# Side-chain variants of a nanobody against an SCP2 domain-containing protein

The starting design is a 124-residue nanobody (VHH) that sits against helices and a strand of an SCP2 domain-containing protein from Bacillaceae, mainly through its CDR3 loop. All structures and binding effects described here are computed, not measured.

Target sequence: MTEIGEIFQRIGGKLKADPSLTKGLAAVYQFQFHDDGSVFQLILNGENSRIEKKEAESPQCTLVMTKEDFIRMTEGNLNGTKAFMSGRLKIKGDMGLALKLQDLFASFRKAANG

Starting design: EVQLVESGGGVVQPGGSLRLSCAASGFTIGSAVMYWYRQAAGIERELIASILPNDRIEYVDSVKGRFTISRDNSENTMYLQMNSLRAEDTGLYYCAAGVELYDGSGKKYYAPYWGQGTLVTVSS

Folding the sequences together gives this model.
């Protein structure tokens, strides 16, 4: 239905088709959306990588943001530092994982038929 | 309890130098991402320099070679050395930080903090 759900479904499909897109990163990312309180997890675990529409595992990095900013992030159009310093983006857990997210989404964009 | 206090602003002629200080309390600057921002009249704040806990330093192009960010962990103070100042460097300069904090369950999170700003005026 929403752009968010479609984006996550597309990422999930790409991860099933090519588990190497994670480049060996094992992590549980959680996205928590202000707009409606919805929660999605991007679980990176090689061949077992998946998307969950809930808190299925304990997250190592949680990003609290709007759906609009998430869409911009997936498109490479969000300045993460600016969003964080203005309070639009909140980061819980591992900052190193948050910093890796830009490269991860770039990888998903480059993957064909996503 | 977290505070950032800037000092060192003033009036200087073009080509001159100033050194800004940012005294931090309530956290250890060595574990934070530290920033300098500036704001000219009528313009949004812009990031001009940053220093990460691993000492990675970044500058925007307009200040590269003229400004130097540094920190003294023993004094819990960050500095901005500004050389070859130009009229367009005039503005309110802010110290800012992404501070590592822990919640009641011991989980790590990051919060932004801002100083009050110190005014730099470059004029003949």
């Amino acid at each position: 239905m929403t752009e968010i759900g479609e984006i996550f479904q597309r990422i999930g499909g790409k991860l099933k088709a090519d588990p190497s897109l994670t480049k060996g990163l094992a992590a549980v990312y959680q996205f928590q959306f202000h707009d409606d309180g919805s929660v999605f997890q991007l679980i990176l675990n090689g061949e077992n990588s998946r998307i969950e529409k809930k808190e299925a595992e304990s997250p190592q990095c949680t990003l609290v943001m709007t759906k609009e900013d998430f869409i911009r992030m997936t498109e490479g159009n969000l300045n993460g530092t600016k969003a964080f310093m203005s309070g639009r983006l909140k980061i819980k857990g591992d900052m190193g994982l948050a910093l890796k997210l830009q490269d991860l989404f770039a990888s998903f964009r480059k993957a064909a038929n996503g | 309890e977290v505070q950032l206090v800037e000092s060192g602003g003033g009036v200087v002629q073009p080509g001159g130098s100033l050194r800004l200080s940012c005294a931090a309390s309530g956290f250890t600057i060595g574990s934070a991402v530290m920033y300098w921002y500036r704001q000219a009249a009528g313009i949004e704040r812009e990031l001009i320099a940053s220093i990460l806990p691993n000492d990675r330093i970044e500058y925007v192009d307009s200040v590269k070679g003229r400004f130097t960010i540094s920190r003294d962990n023993s004094e819990n103070t960050m500095y901005l050395q500004m050389n070859s100042l130009r009229a367009e460097d005039t503005g309110l300069y802010y110290c800012a930080a992404g501070v590592e904090l822990y919640d009641g369950s011991g989980k790590k999170y990051y919060a932004p903090y801002w100083g009050q700003g110190t005014l730099v005026t470059v004029s003949s």

Numbering is sequential along each chain and follows no antibody scheme. In CDR3, the backbones of binder K108 and Y110 form hydrogen bonds with those of target G93 and I91, respectively, while binder Y109 rests against target K92. Binder Y110 also lies on target F84 and M95, and binder P112 on target F84 and M85. Outside this loop, binder Y35 covers target T81 and M85, binder W114 meets target M85, and binder E44 forms a salt bridge with target K82.

Each candidate carries a binder mutation and is compared with the incumbent, the best design up to that point.

## 1. Y110W

Y110W ranks far better than the starting design and becomes the incumbent. The tryptophan keeps the tyrosine's contacts with target F84 and M95 and its backbone hydrogen bond with I91. It adds packing against I91 and a hydrogen bond to the backbone of G93. The larger indole ring probably fills this hydrophobic patch more completely.

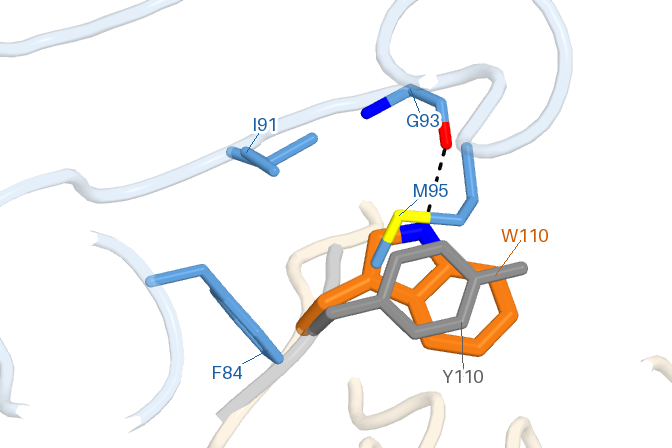
Y110W, with the old side chain in gray, the new one in orange and target F84, I91, G93 and M95 in blue. Each close-up shows one of several predicted models, with close polar atoms joined by dashes; the text follows the consensus of the predictions, so the two can differ.

## 2. A96F

A96F is predicted to be very harmful and is not kept. Binder A96, at the base of CDR3, only grazes target M85, and with phenylalanine there the nanobody cannot be placed reliably. The site may lack room for a ring.

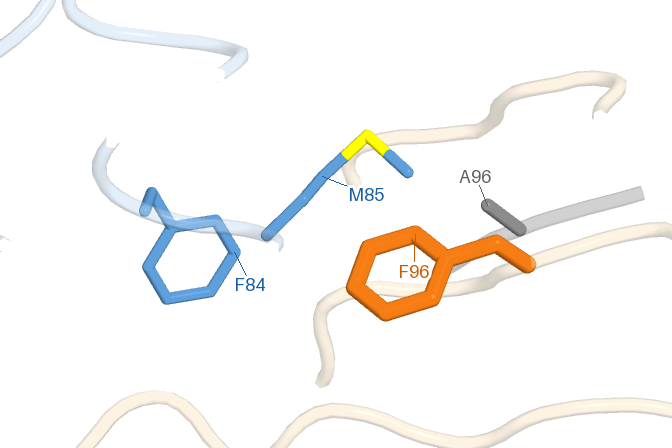
A96F, shown with target F84 and M85.

## 3. A111E

Predicted affinity is higher with A111E, which joins Y110W in the incumbent. The alanine in CDR3 makes only marginal contact with target F84, whereas glutamate forms a salt bridge with target K90. Pairing opposite charges beside the hydrophobic patch is the likely source of the gain.

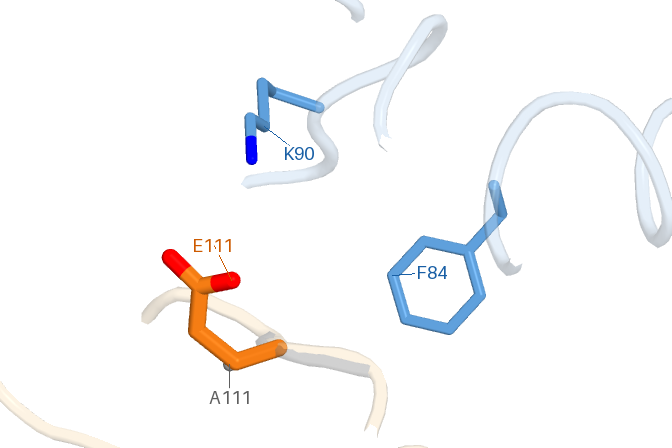
A111E, shown with target F84 and K90.

## 4. E111W

E111W ranks worse than the incumbent, so glutamate stays. Tryptophan lies against target K90 but cannot form the salt bridge. This suggests that a complementary charge is worth more here than a large nonpolar surface.

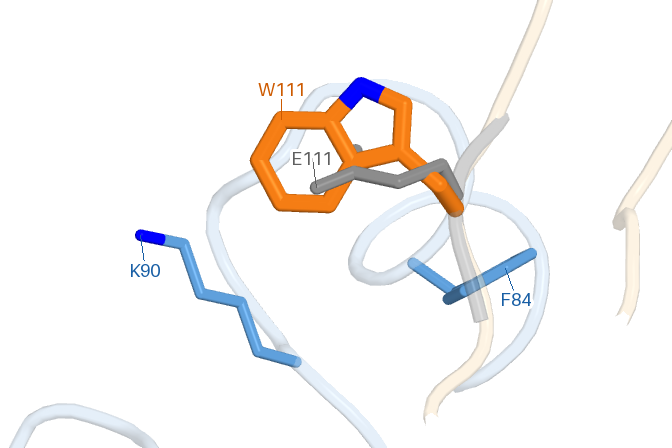
E111W alongside target F84 and K90.

## 5. W110H

The W110H candidate is less likely to bind, by the model, and is set aside. Histidine still touches target F84, I91 and M95 and keeps the hydrogen bonds to I91 and G93, so the contact partners do not explain the drop. Its smaller, more polar ring may bury the same patch less effectively.

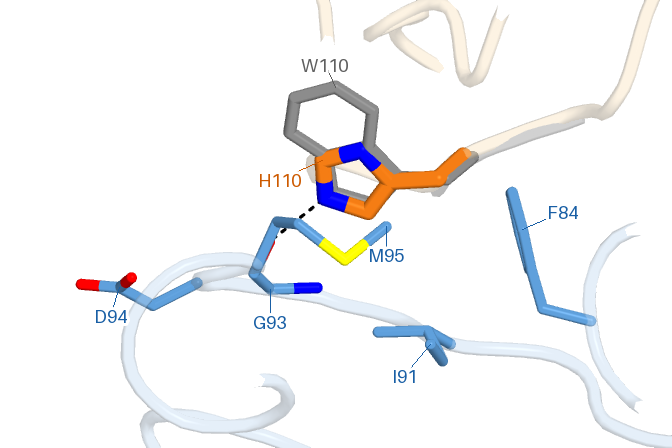
W110H among target F84, I91, G93, D94 and M95.

## 6. P112K

Predicted affinity is far lower with P112K, and the incumbent stands. The CDR3 proline rests on target F84 and M85, while the lysine variant has no dependable modelled position. A long, charged side chain is plausibly a poor match for those nonpolar residues, and proline's restraint on the loop is also removed.

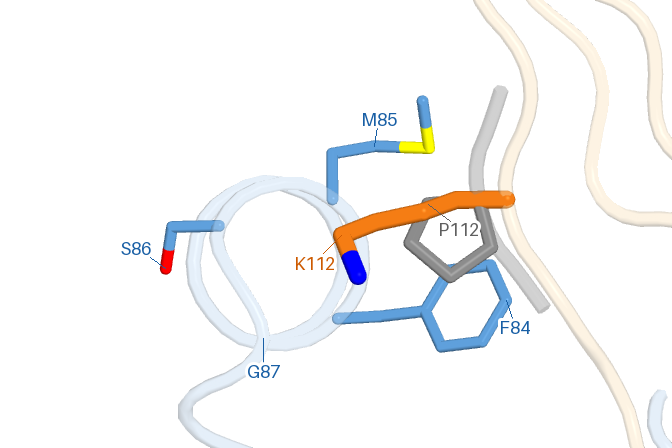
P112K, shown with target F84, M85, S86 and G87.

## 7. Y35R

Y35R, in CDR1, ranks far worse and is dropped. Tyrosine spans target T81 and M85, but arginine retains only T81. The loss probably reflects giving up an aromatic face against methionine and bringing a charge close to a nonpolar surface.

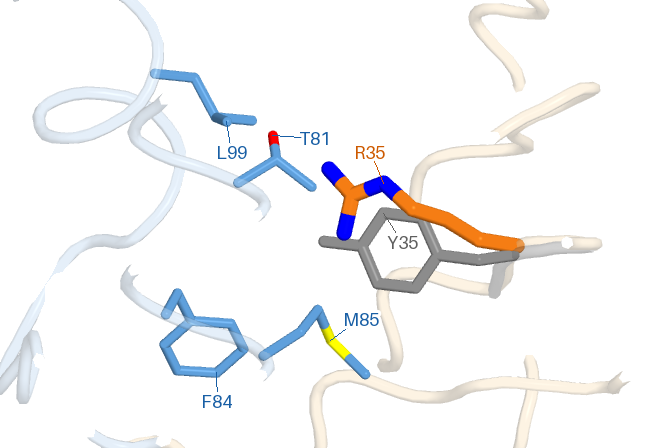
Y35R, shown with target T81, F84, M85 and L99.

## 8. Y109N

By the model, Y109N makes binding much less likely, so tyrosine is retained. Asparagine still contacts target K92, but neighbouring binder K108 loses both its backbone hydrogen bond and its packing with target G93. The tyrosine ring may therefore help to hold this stretch of CDR3 in line with the target strand.

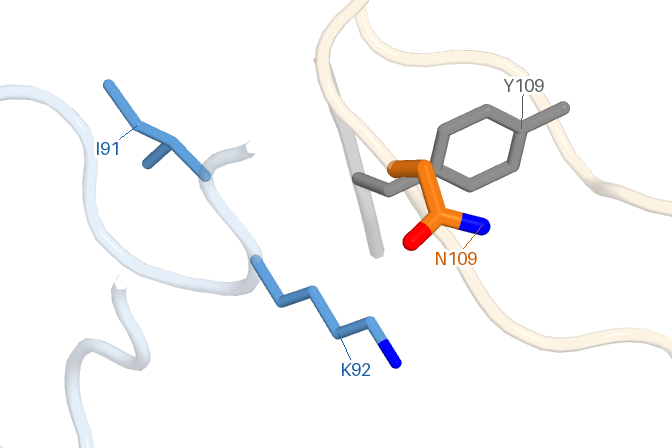
Y109N beside target I91 and K92.

## 9. P112S

P112S is predicted to be strongly harmful and is not carried forward. Serine preserves the contacts with target F84 and M85 and even adds a hydrogen bond to the M85 backbone, so the contacts alone do not account for the result. Proline's rigid, nonpolar ring may be worth more than the added bond.

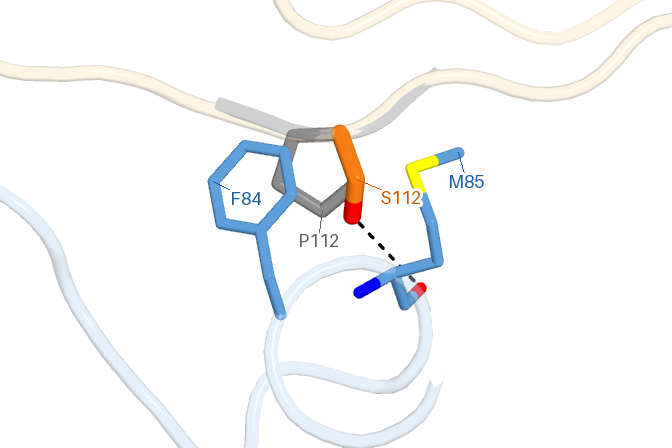
P112S beside target F84 and M85.

## 10. P112L

The P112L candidate ranks far worse, leaving the incumbent unchanged. Proline's fit against target F84 and M85 gives way to a complex whose arrangement is uncertain. Leucine is nonpolar too, so hydrophobicity alone appears insufficient at this position.

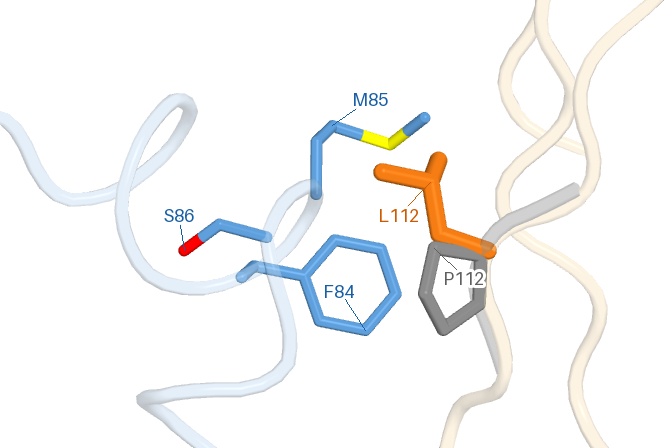
P112L laid onto the earlier design's pose, with target F84, M85 and S86.

## 11. P112T

With P112T, predicted affinity is much lower, and proline again stays. Threonine is compact, yet the model finds no trustworthy arrangement to replace the packing on target F84 and M85. Together with lysine, serine and leucine, this points to a need for proline's particular shape and backbone constraint.

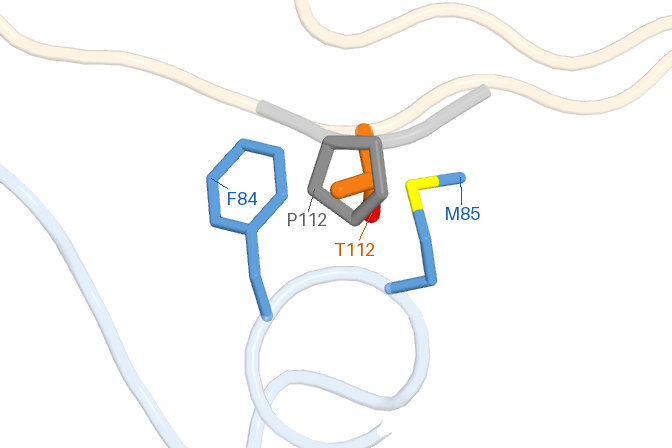
P112T, shown with target F84 and M85.

## 12. W110S

W110S is much less likely to bind, by the model, and is discarded. Tryptophan covers target F84, I91 and M95, whereas the serine variant cannot be positioned with confidence. A small hydroxyl side chain would presumably leave most of that patch unfilled.

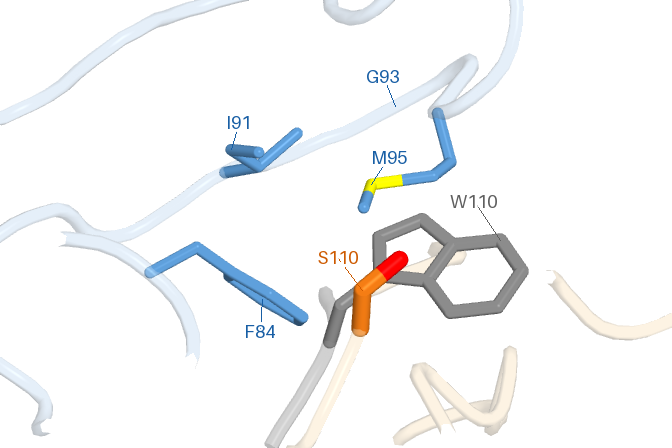
W110S, shown with target F84, I91, G93 and M95.

## 13. L52M

L52M is predicted to be harmless, but it brings no clear gain and is not adopted. In the incumbent, this CDR2 leucine leans on target L99, and methionine does the same. Nonpolar side chains of similar size seem to serve about equally well here.

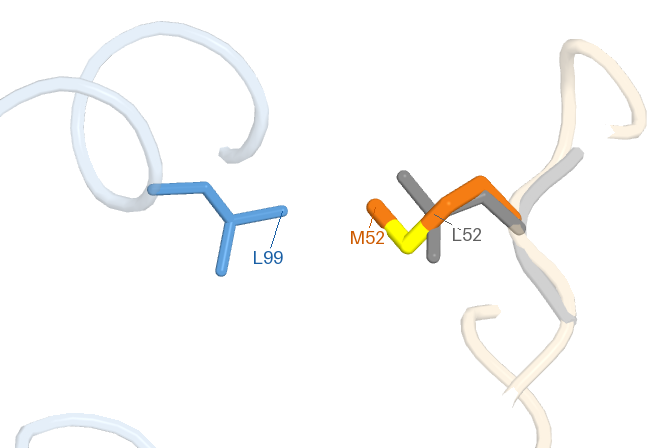
L52M next to target L99.

## 14. W110I

W110I ranks far worse, and tryptophan remains. The packing and hydrogen bonds around target F84, I91, G93 and M95 are replaced by a poorly defined binding mode. Isoleucine is hydrophobic but short and branched, which suggests that the site favors a broad, flat ring.

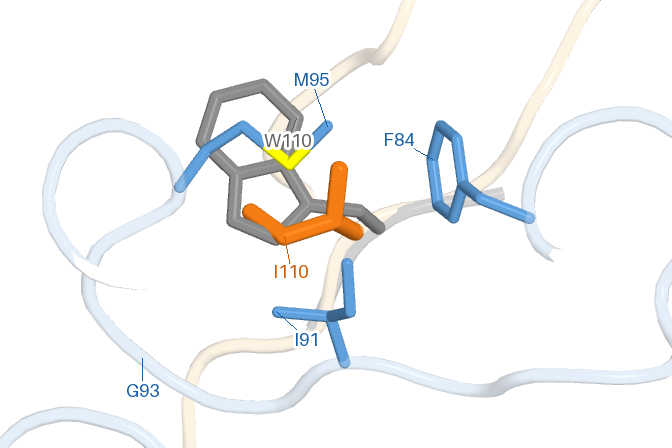
W110I, shown with target F84, I91, G93 and M95.

## 15. P53F

P53F is predicted to be helpful and enters the incumbent alongside Y110W and A111E. The CDR2 proline has no consistent contact with the target, while phenylalanine reaches target M95, G96 and L99. Binder Y37, in the framework, also gains contact with target M85. The benefit probably comes from covering more nonpolar surface, although the direct and indirect effects cannot be separated.

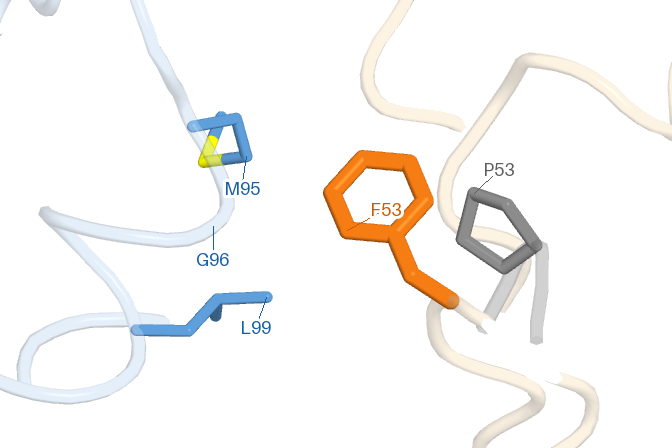
P53F with target M95, G96 and L99, the old binder laid onto the new pose.

## 16. A97F

Predicted affinity is far lower for A97F, which is not retained. Alanine and phenylalanine alike only brush target M85, but the mutation shifts the nanobody's position on the target. Extra bulk at the base of CDR3 may disturb the wider fit without adding useful contact.

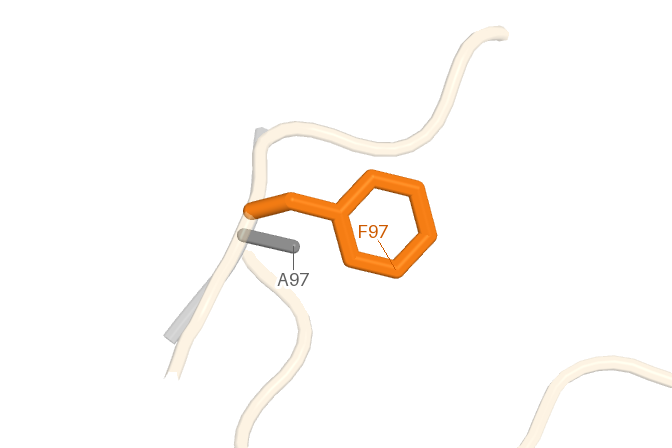
A97F, with no target residue close enough to be drawn.

## 17. Y113M

Y113M ranks about level with the incumbent, which stays in place. Either side chain at this CDR3 position makes only glancing contact with target M85. Binder Y37 loses its contact with M85 at no evident cost, suggesting that neither that contact nor the Y113 ring contributes much.

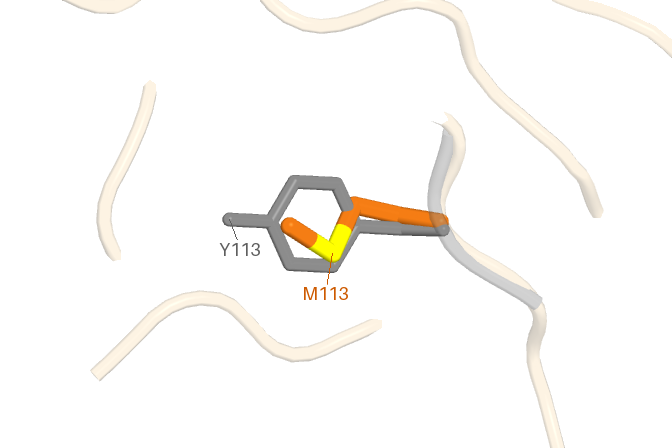
Y113M, with no target residue near enough to appear.

## The best-ranked design

The best design of the series is P53F/Y110W/A111E. It ranks far better than the starting design, and its interface is predicted with confidence.

Final design: EVQLVESGGGVVQPGGSLRLSCAASGFTIGSAVMYWYRQAAGIERELIASILFNDRIEYVDSVKGRFTISRDNSENTMYLQMNSLRAEDTGLYYCAAGVELYDGSGKKYWEPYWGQGTLVTVSS

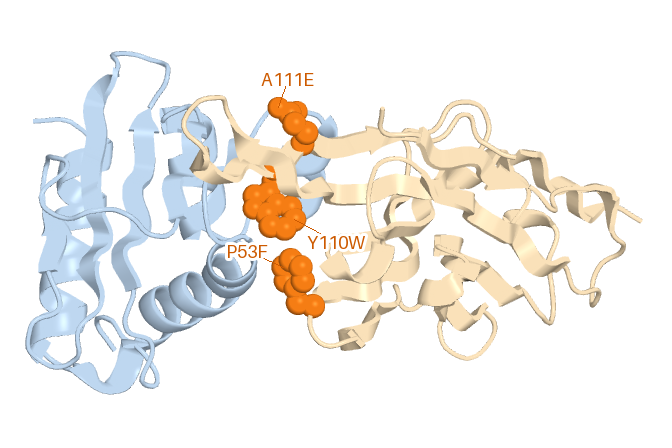
The whole final complex, with the target in pale blue, the binder in pale orange and the side chains of P53F/Y110W/A111E as orange spheres.

## What this target wants from a binder

The predictions favor a binder that covers the nonpolar surface around target F84, M85, I91 and M95 while pairing its CDR3 backbone with target I91 and G93. Binder position 110 does best with a large aromatic side chain: tryptophan outranks tyrosine and histidine, and serine or isoleucine carries a heavy penalty. Position 112 favors proline over every replacement tried. Tyrosines at binder 35 and 109 also appear important, although each is compared with only one alternative. Framework residues E44 and W114 contact target K82 and M85, respectively, in both the starting and final designs, but their contribution is untested.

Around this core, the predictions favor phenylalanine at binder 53, reaching target M95, G96 and L99, and glutamate at binder 111. The glutamate's salt bridge with target K90 appears when it is introduced but is not among the final model's main contacts, so that pairing is less certain. Binder positions 52 and 113 tolerate methionine.

The changes to avoid, by the model, are bulky rings in place of binder A96 or A97, loss of the proline at 112, tryptophan in place of E111, and small or strongly polar replacements for the aromatic residues at 35, 109 and 110.